The target is archease from Thermoplasma volcanium. Its binding site combines an exposed β-strand, a neighbouring helix and loops rich in acidic residues.

Target sequence: MTYEILDHESDIGIMVYGTTYEELFSNAVYAMADLILDVGKLKEKRKMHEIIRGNTPEDIMVNLLSRVLFYVDTYYTLYFRATCKYEDSTLDVYLYGSEIPEEVEYRNVIKAVTYSEIAVKPEDGFARVIFDL

Starting nanobody, numbered sequentially along the chain: QWQLVESGGGLVQAGGSLRLSCTASGFTVSSYPTGWYRQTAGNEREWVAFIIPSGRAIYADSVKGRFTISRDNAKNTVYLQMNSLKPEDTAVYYCAANEGKNYFYIRSYQYWGQGTPVTVSS

Predicted structure:
Amino acid sequence: MTYEILDHESDIGIMVYGTTYEELFSNAVYAMADLILDVGKLKEKRKMHEIIRGNTPEDIMVNLLSRVLFYVDTYYTLYFRATCKYEDSTLDVYLYGSEIPEEVEYRNVIKAVTYSEIAVKPEDGFARVIFDL
Amino acid sequence: QWQLVESGGGLVQAGGSLRLSCTASGFTVSSYPTGWYRQTAGNEREWVAFIIPSGRAIYADSVKGRFTISRDNAKNTVYLQMNSLKPEDTAVYYCAANEGKNYFYIRSYQYWGQGTPVTVSS
Repeated sequence: MTYEILDHESDIGIMVYGTTYEELFSNAVYAMADLILDVGKLKEKRKMHEIIRGNTPEDIMVNLLSRVLFYVDTYYTLYFRATCKYEDSTLDVYLYGSEIPEEVEYRNVIKAVTYSEIAVKPEDGFARVIFDL
Repeated sequence: QWQLVESGGGLVQAGGSLRLSCTASGFTVSSYPTGWYRQTAGNEREWVAFIIPSGRAIYADSVKGRFTISRDNAKNTVYLQMNSLKPEDTAVYYCAANEGKNYFYIRSYQYWGQGTPVTVSS
């Protein structure tokens, strides 16, 4: 039997390391951005302040990453670095990024952030997020 | 080109131990996330453990406290020490790596080994 390629799945995901909620949220922004395109081809030219609310850390993760996708889809702007403070079911976040140059090729087109297998577990050292392509 | 070769699988009694090895070529295990998946009769591969370049290890809930991942940079090899094995641990174990850094991709962008079967009898 010939070994078949497994990389044609209709979804994709990330696992990020971190021991605090802030670290996990920040690393997830970077990891999702790097799934979308080569972040190394971008400079930090734009800054955005967001207040993200949610009933659970998982809700906040979905809302945060969905907000980053919104800027990609609507304004062709990728925020790929985040600094944040998490307290009282609220994430106070500064996003850093740039408009996406016309010549930069997308690695993936992410359609949605999902709740499938979602986990935000600083006590276990990781967060996991699955995306629809 | 990246290659991963697993060894160390076999038949073991419940409560026993096995150590799996994964030797890499084409990249250094200290520079990229490397780890283990397993596949049971249910068809989907599930992640088991990963070690990232900093040396931190991350484990699935089902194996925490029983399995330990480590690496030997001189041999370019990653190990999975499996203790207190249960029949539910019966699977084909695959070494996997990807080009992430402080994160790793799941479900896609994996480089895979051939797999090493592990059977845990009750």

All structures and outcomes here are computed, with nothing measured in a lab.

At the start, the binder's CDR3 pairs with the strand, F104 and I106 making backbone hydrogen bonds to target M15 and G13. Binder Y103 lies against the helix, and CDR2 covers target Y17.

The first mutant, Y109E, replaces a CDR3 tyrosine that has no steady target contact. It should bind less tightly than the starting design. No reliable pose emerges, so the cause is unclear.

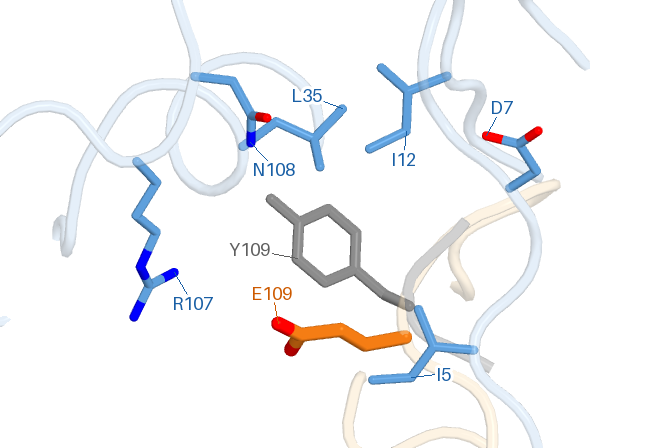
Y109E near target I5, D7 and I12, with the old side chain gray, the new one orange and target residues blue. Here and below, any dashes link polar atoms that lie close in one sampled model; the text follows the consensus of the predictions, so the two can differ.

In S108G/Y109L, the serine being replaced rests against target I12. This mutant is predicted to be probably weaker than the start, which stays the lead. The pose shifts: G108 hydrogen-bonds to target L6 and D7, and L109 meets target Y3 and I5. Binder Y103 and I106 lose contacts, which may outweigh those gains.

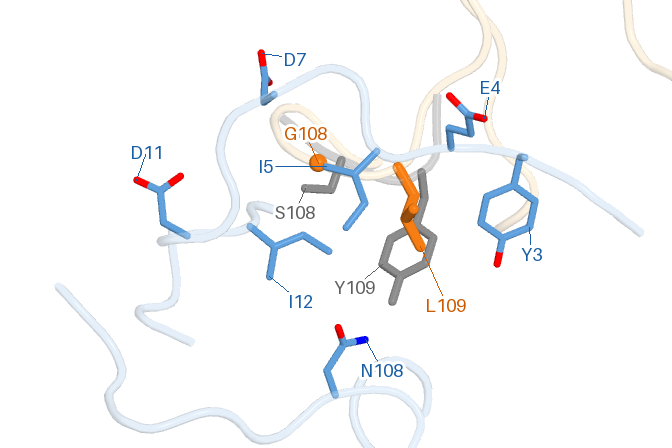
S108G/Y109L near target Y3, I5, D7 and I12.

Y32R/E99P changes CDR1 and CDR3 residues that lack steady target contacts. For predicted binding, the pair is detrimental. The pose is uncertain; proline might distort CDR3, but neither swap is tested alone.

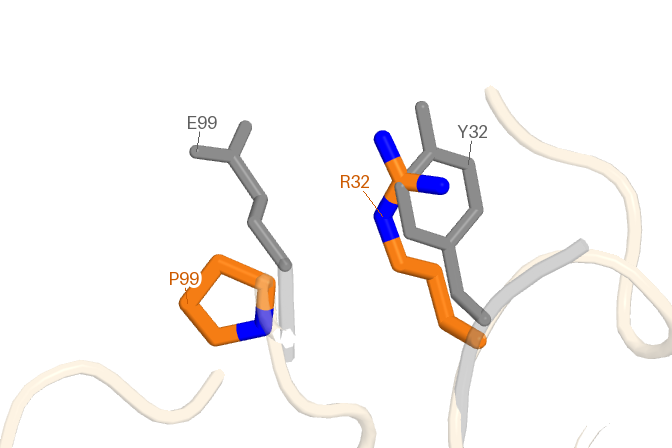
Y32R/E99P, with no target residue close enough to draw.

Y109L/Q110L replaces two CDR3 residues with no lasting hold on the target. When you put it into the binder, modelled affinity falls sharply. There is no dependable pose to explain why.

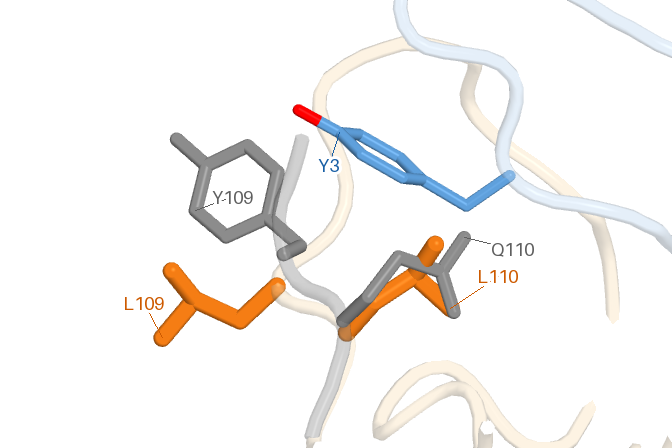
Y109L/Q110L near target Y3, with the old binder laid onto the new pose.

In G100R/I106L, the glycine has no steady partner, while the isoleucine touches target G13, I14, M15 and R128. Predicted affinity improves, making this the current lead. L106 keeps those contacts, and R100 forms a salt bridge with target D34. That bridge plausibly helps, although R100 also nears the positive target R107, and the binder's own R107 loses its bridge to target D11.

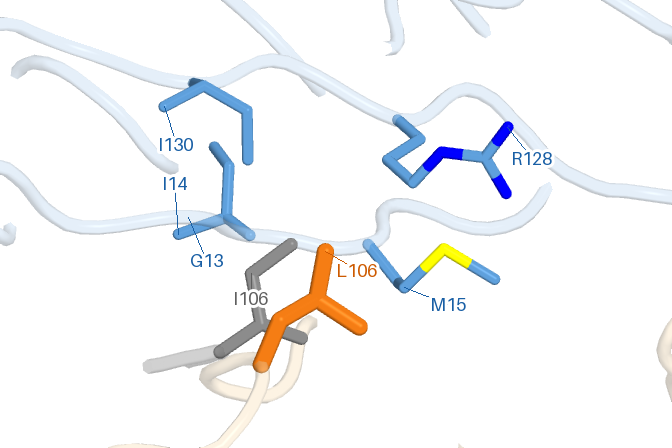
I106L beside target G13, I14, M15 and R128.

I52V/F104I/L106I trims two residues touching target Y17, with F104 also on target M15, and restores isoleucine against the strand. This binder is expected to stick better than the current lead, and replaces it. All three positions keep their partners. Binder K101 gains a hydrogen bond to target Y17, N102 reaches target Y30, and the bridge to target D11 returns. β-branched side chains favor extended backbones, so together the swaps may steady the strand pairing.

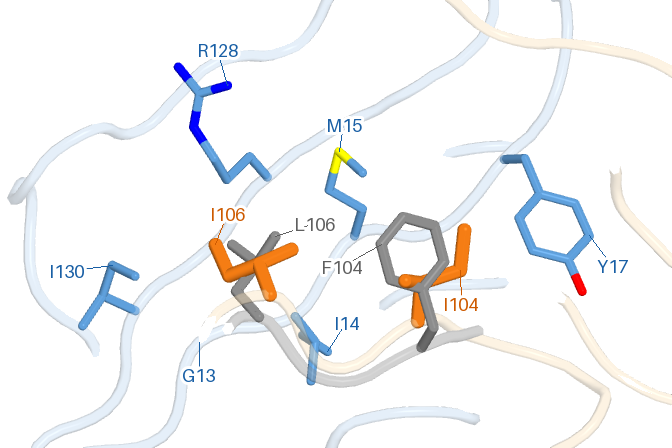
F104I/L106I along target G13, M15 and Y17.

N102D/I106L/Q110L alters residues that respectively touch target Y30, pair with the strand and graze target Y3. It should bind far less tightly than the current lead. Without a trustworthy pose, contacts cannot assign the blame.

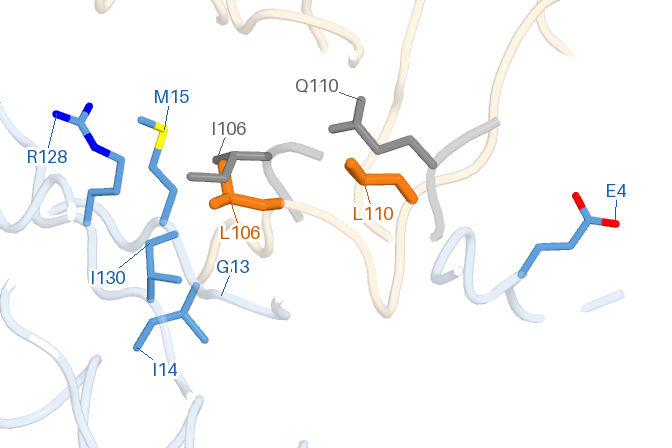
I106L/Q110L near target E4, G13 and R128.

V52H/I104W/Y105W changes the valine on target Y17, the isoleucine on target M15 and Y17, and the tyrosine on target I12, I14 and L35. In the prediction, it binds much more weakly than the current lead. No convincing pose is found; the larger rings may crowd the paired strands.

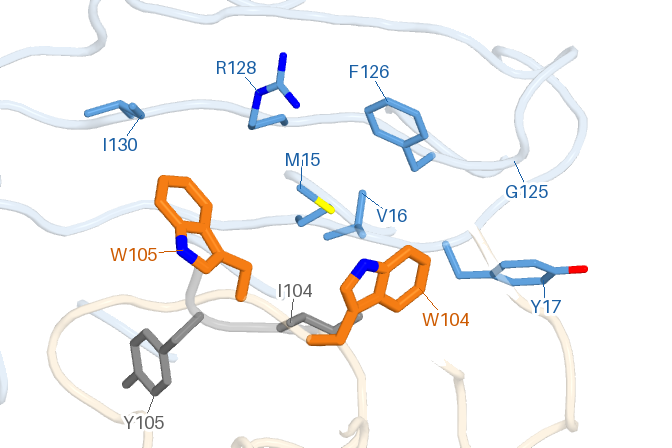
I104W/Y105W near target M15, Y17 and F126.

Y105F/I106L removes that same tyrosine's hydroxyl and reshapes the isoleucine on the strand. The combination is detrimental to computed binding. F105 touches target I14, D34 and L35, and L106 keeps its partners, but binder Y103 loses target I14 and L35. Looser packing around Y103 may be the cost.

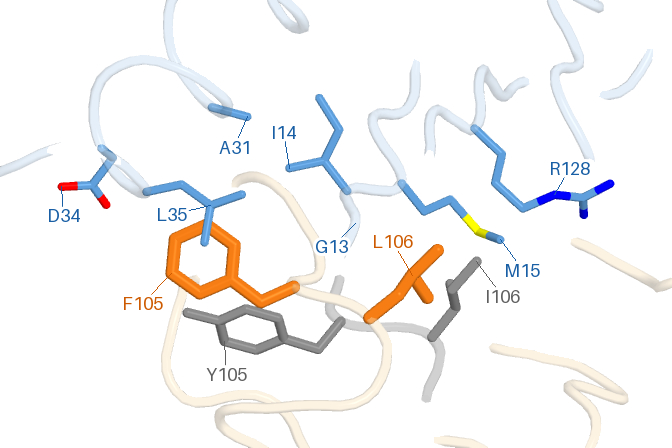
Y105F/I106L beside target I14, D34, L35 and R128.

In N102D/S108G, the asparagine lies on target Y30 and the serine now brushes target D7. With these swaps, predicted affinity rises slightly, and both carry forward. D102 stays on target Y30, G108 skims target E4, L6 and I12, and binder R45 gains a salt bridge to target E4. Binder I106 also reaches target I130. Glycine may let the loop settle, though context evidently matters, since each swap has appeared in a rejected mutant.

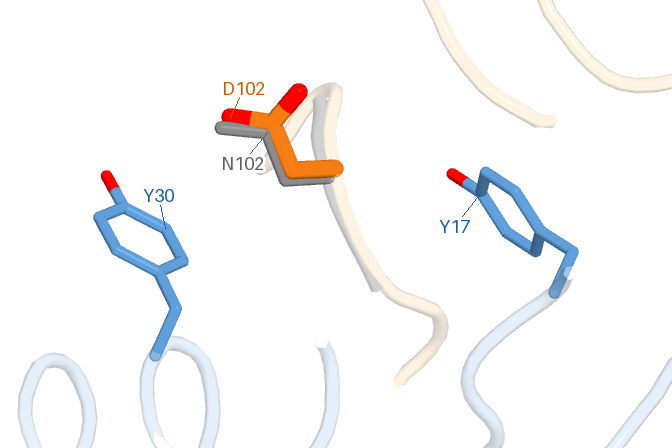
N102D beside target Y17 and Y30.

Y105L replaces only the tyrosine, now against target I12 and L35. Modelled affinity improves, and this becomes the current lead. L105 retains just target I12, while binder R107 adds packing against target D11. The contacts do not clearly explain the gain, but a smaller aliphatic side chain may fit this hydrophobic patch better than a ring.

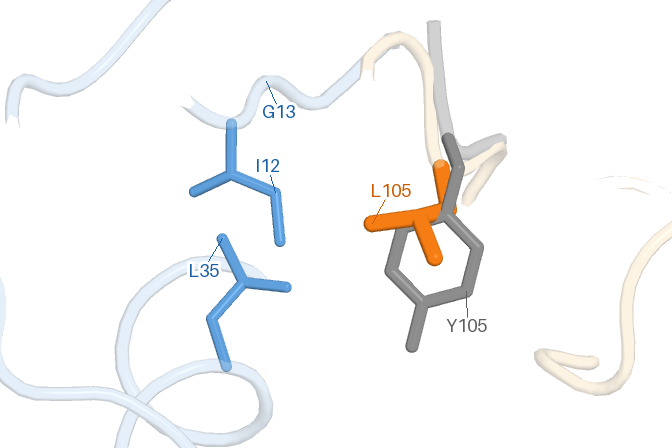
Y105L beside target I12, G13 and L35.

In I106L/Q110L, the isoleucine contacts target G13, I14, R128 and I130, and the glutamine grazes target E4 and I5. This binder is expected to stick worse than the current lead. L106 trades target I130 for M15, and L110 makes only glancing contact. Leucine at 110 may sacrifice a polar group while burying little, though that swap is never isolated.

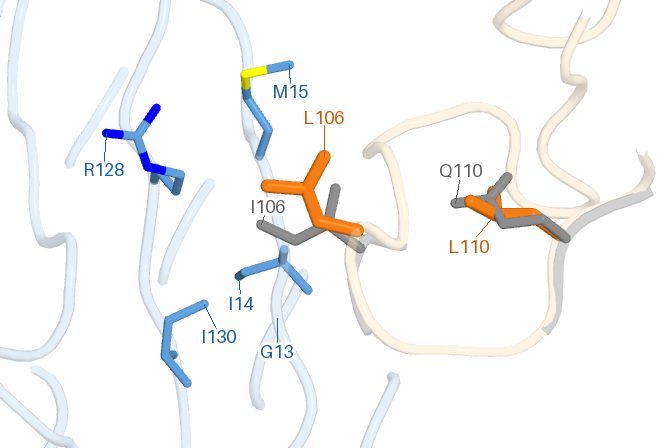
I106L/Q110L with target M15, R128 and I130.

R56L/R107N removes two arginines. Binder R56 only brushes the area around target G18, whereas binder R107 lies on target H8, I12 and I130 and bridges to target D11 and E117. The mutant should bind about as well as the current lead, which is kept. L56 settles onto target G18, T19 and G125, while N107 touches target L6. Better CDR2 packing may offset the lost salt bridges.

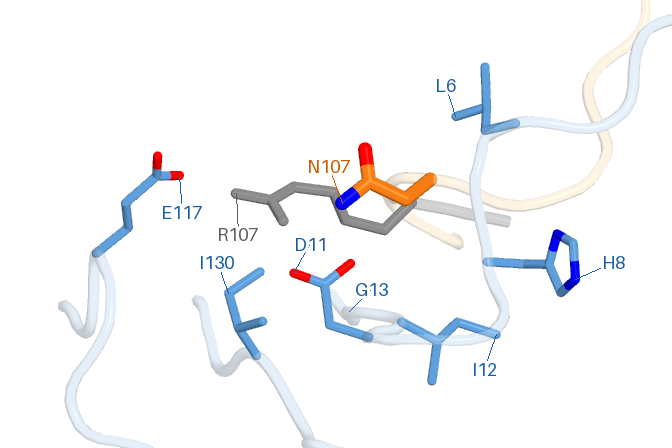
R107N near target L6, H8, D11 and E117.

R56G/Y103F/L105Y changes the lightly engaged R56, the leucine on target I12, and the tyrosine that lies against the helix and hydrogen-bonds to target D34. Predicted binding is far weaker than the current lead's. G56 has no steady contact, F103 cannot make the hydrogen bond, and Y105 touches target L35 instead of I12. Undoing Y105L probably contributes, and the missing hydroxyl at 103 may too.

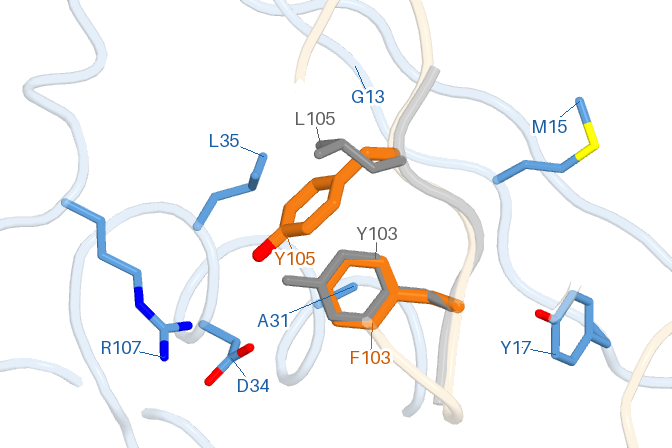
Y103F/L105Y near target A31, D34 and L35.

The best design is therefore I52V/G100R/N102D/F104I/Y105L/S108G. Its interface is confidently modelled, and it is predicted to bind far better than the start.

Final sequence: QWQLVESGGGLVQAGGSLRLSCTASGFTVSSYPTGWYRQTAGNEREWVAFIVPSGRAIYADSVKGRFTISRDNAKNTVYLQMNSLKPEDTAVYYCAANERKDYILIRGYQYWGQGTPVTVSS

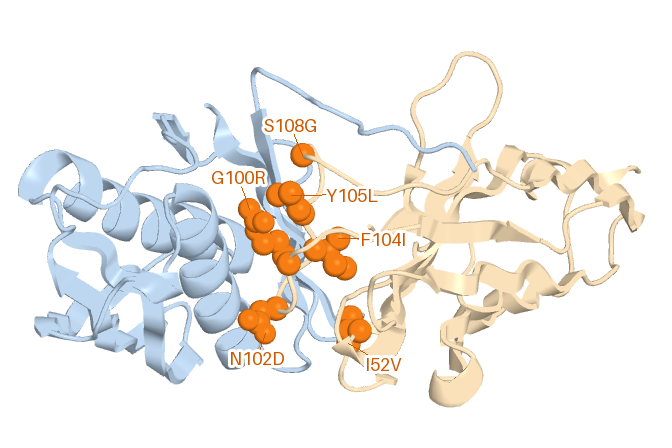
The final complex, with the target pale blue, the binder pale orange and the changed side chains as orange spheres.

Against this target, the predictions favor a CDR3 that pairs with target M15 and G13 through the backbone at binder positions 104 and 106. Isoleucine suits both, with leucine between them on target I12. At the helix, they favor tyrosine at 103 and arginine at 100, both engaging target D34. Binder R107 complements target D11 and E117, although it appears replaceable when R56L accompanies the change.

Around this core, the binder's hydrophobic P33, W47, V52 and I58 cover target M15, Y17 and F126, and its K64 bridges to target D124. The predictions discourage glutamate at 109 and, on the evidence of combined swaps only, tryptophans at 104 and 105, leucine at 109 or 110, and loss of the hydroxyl at 103.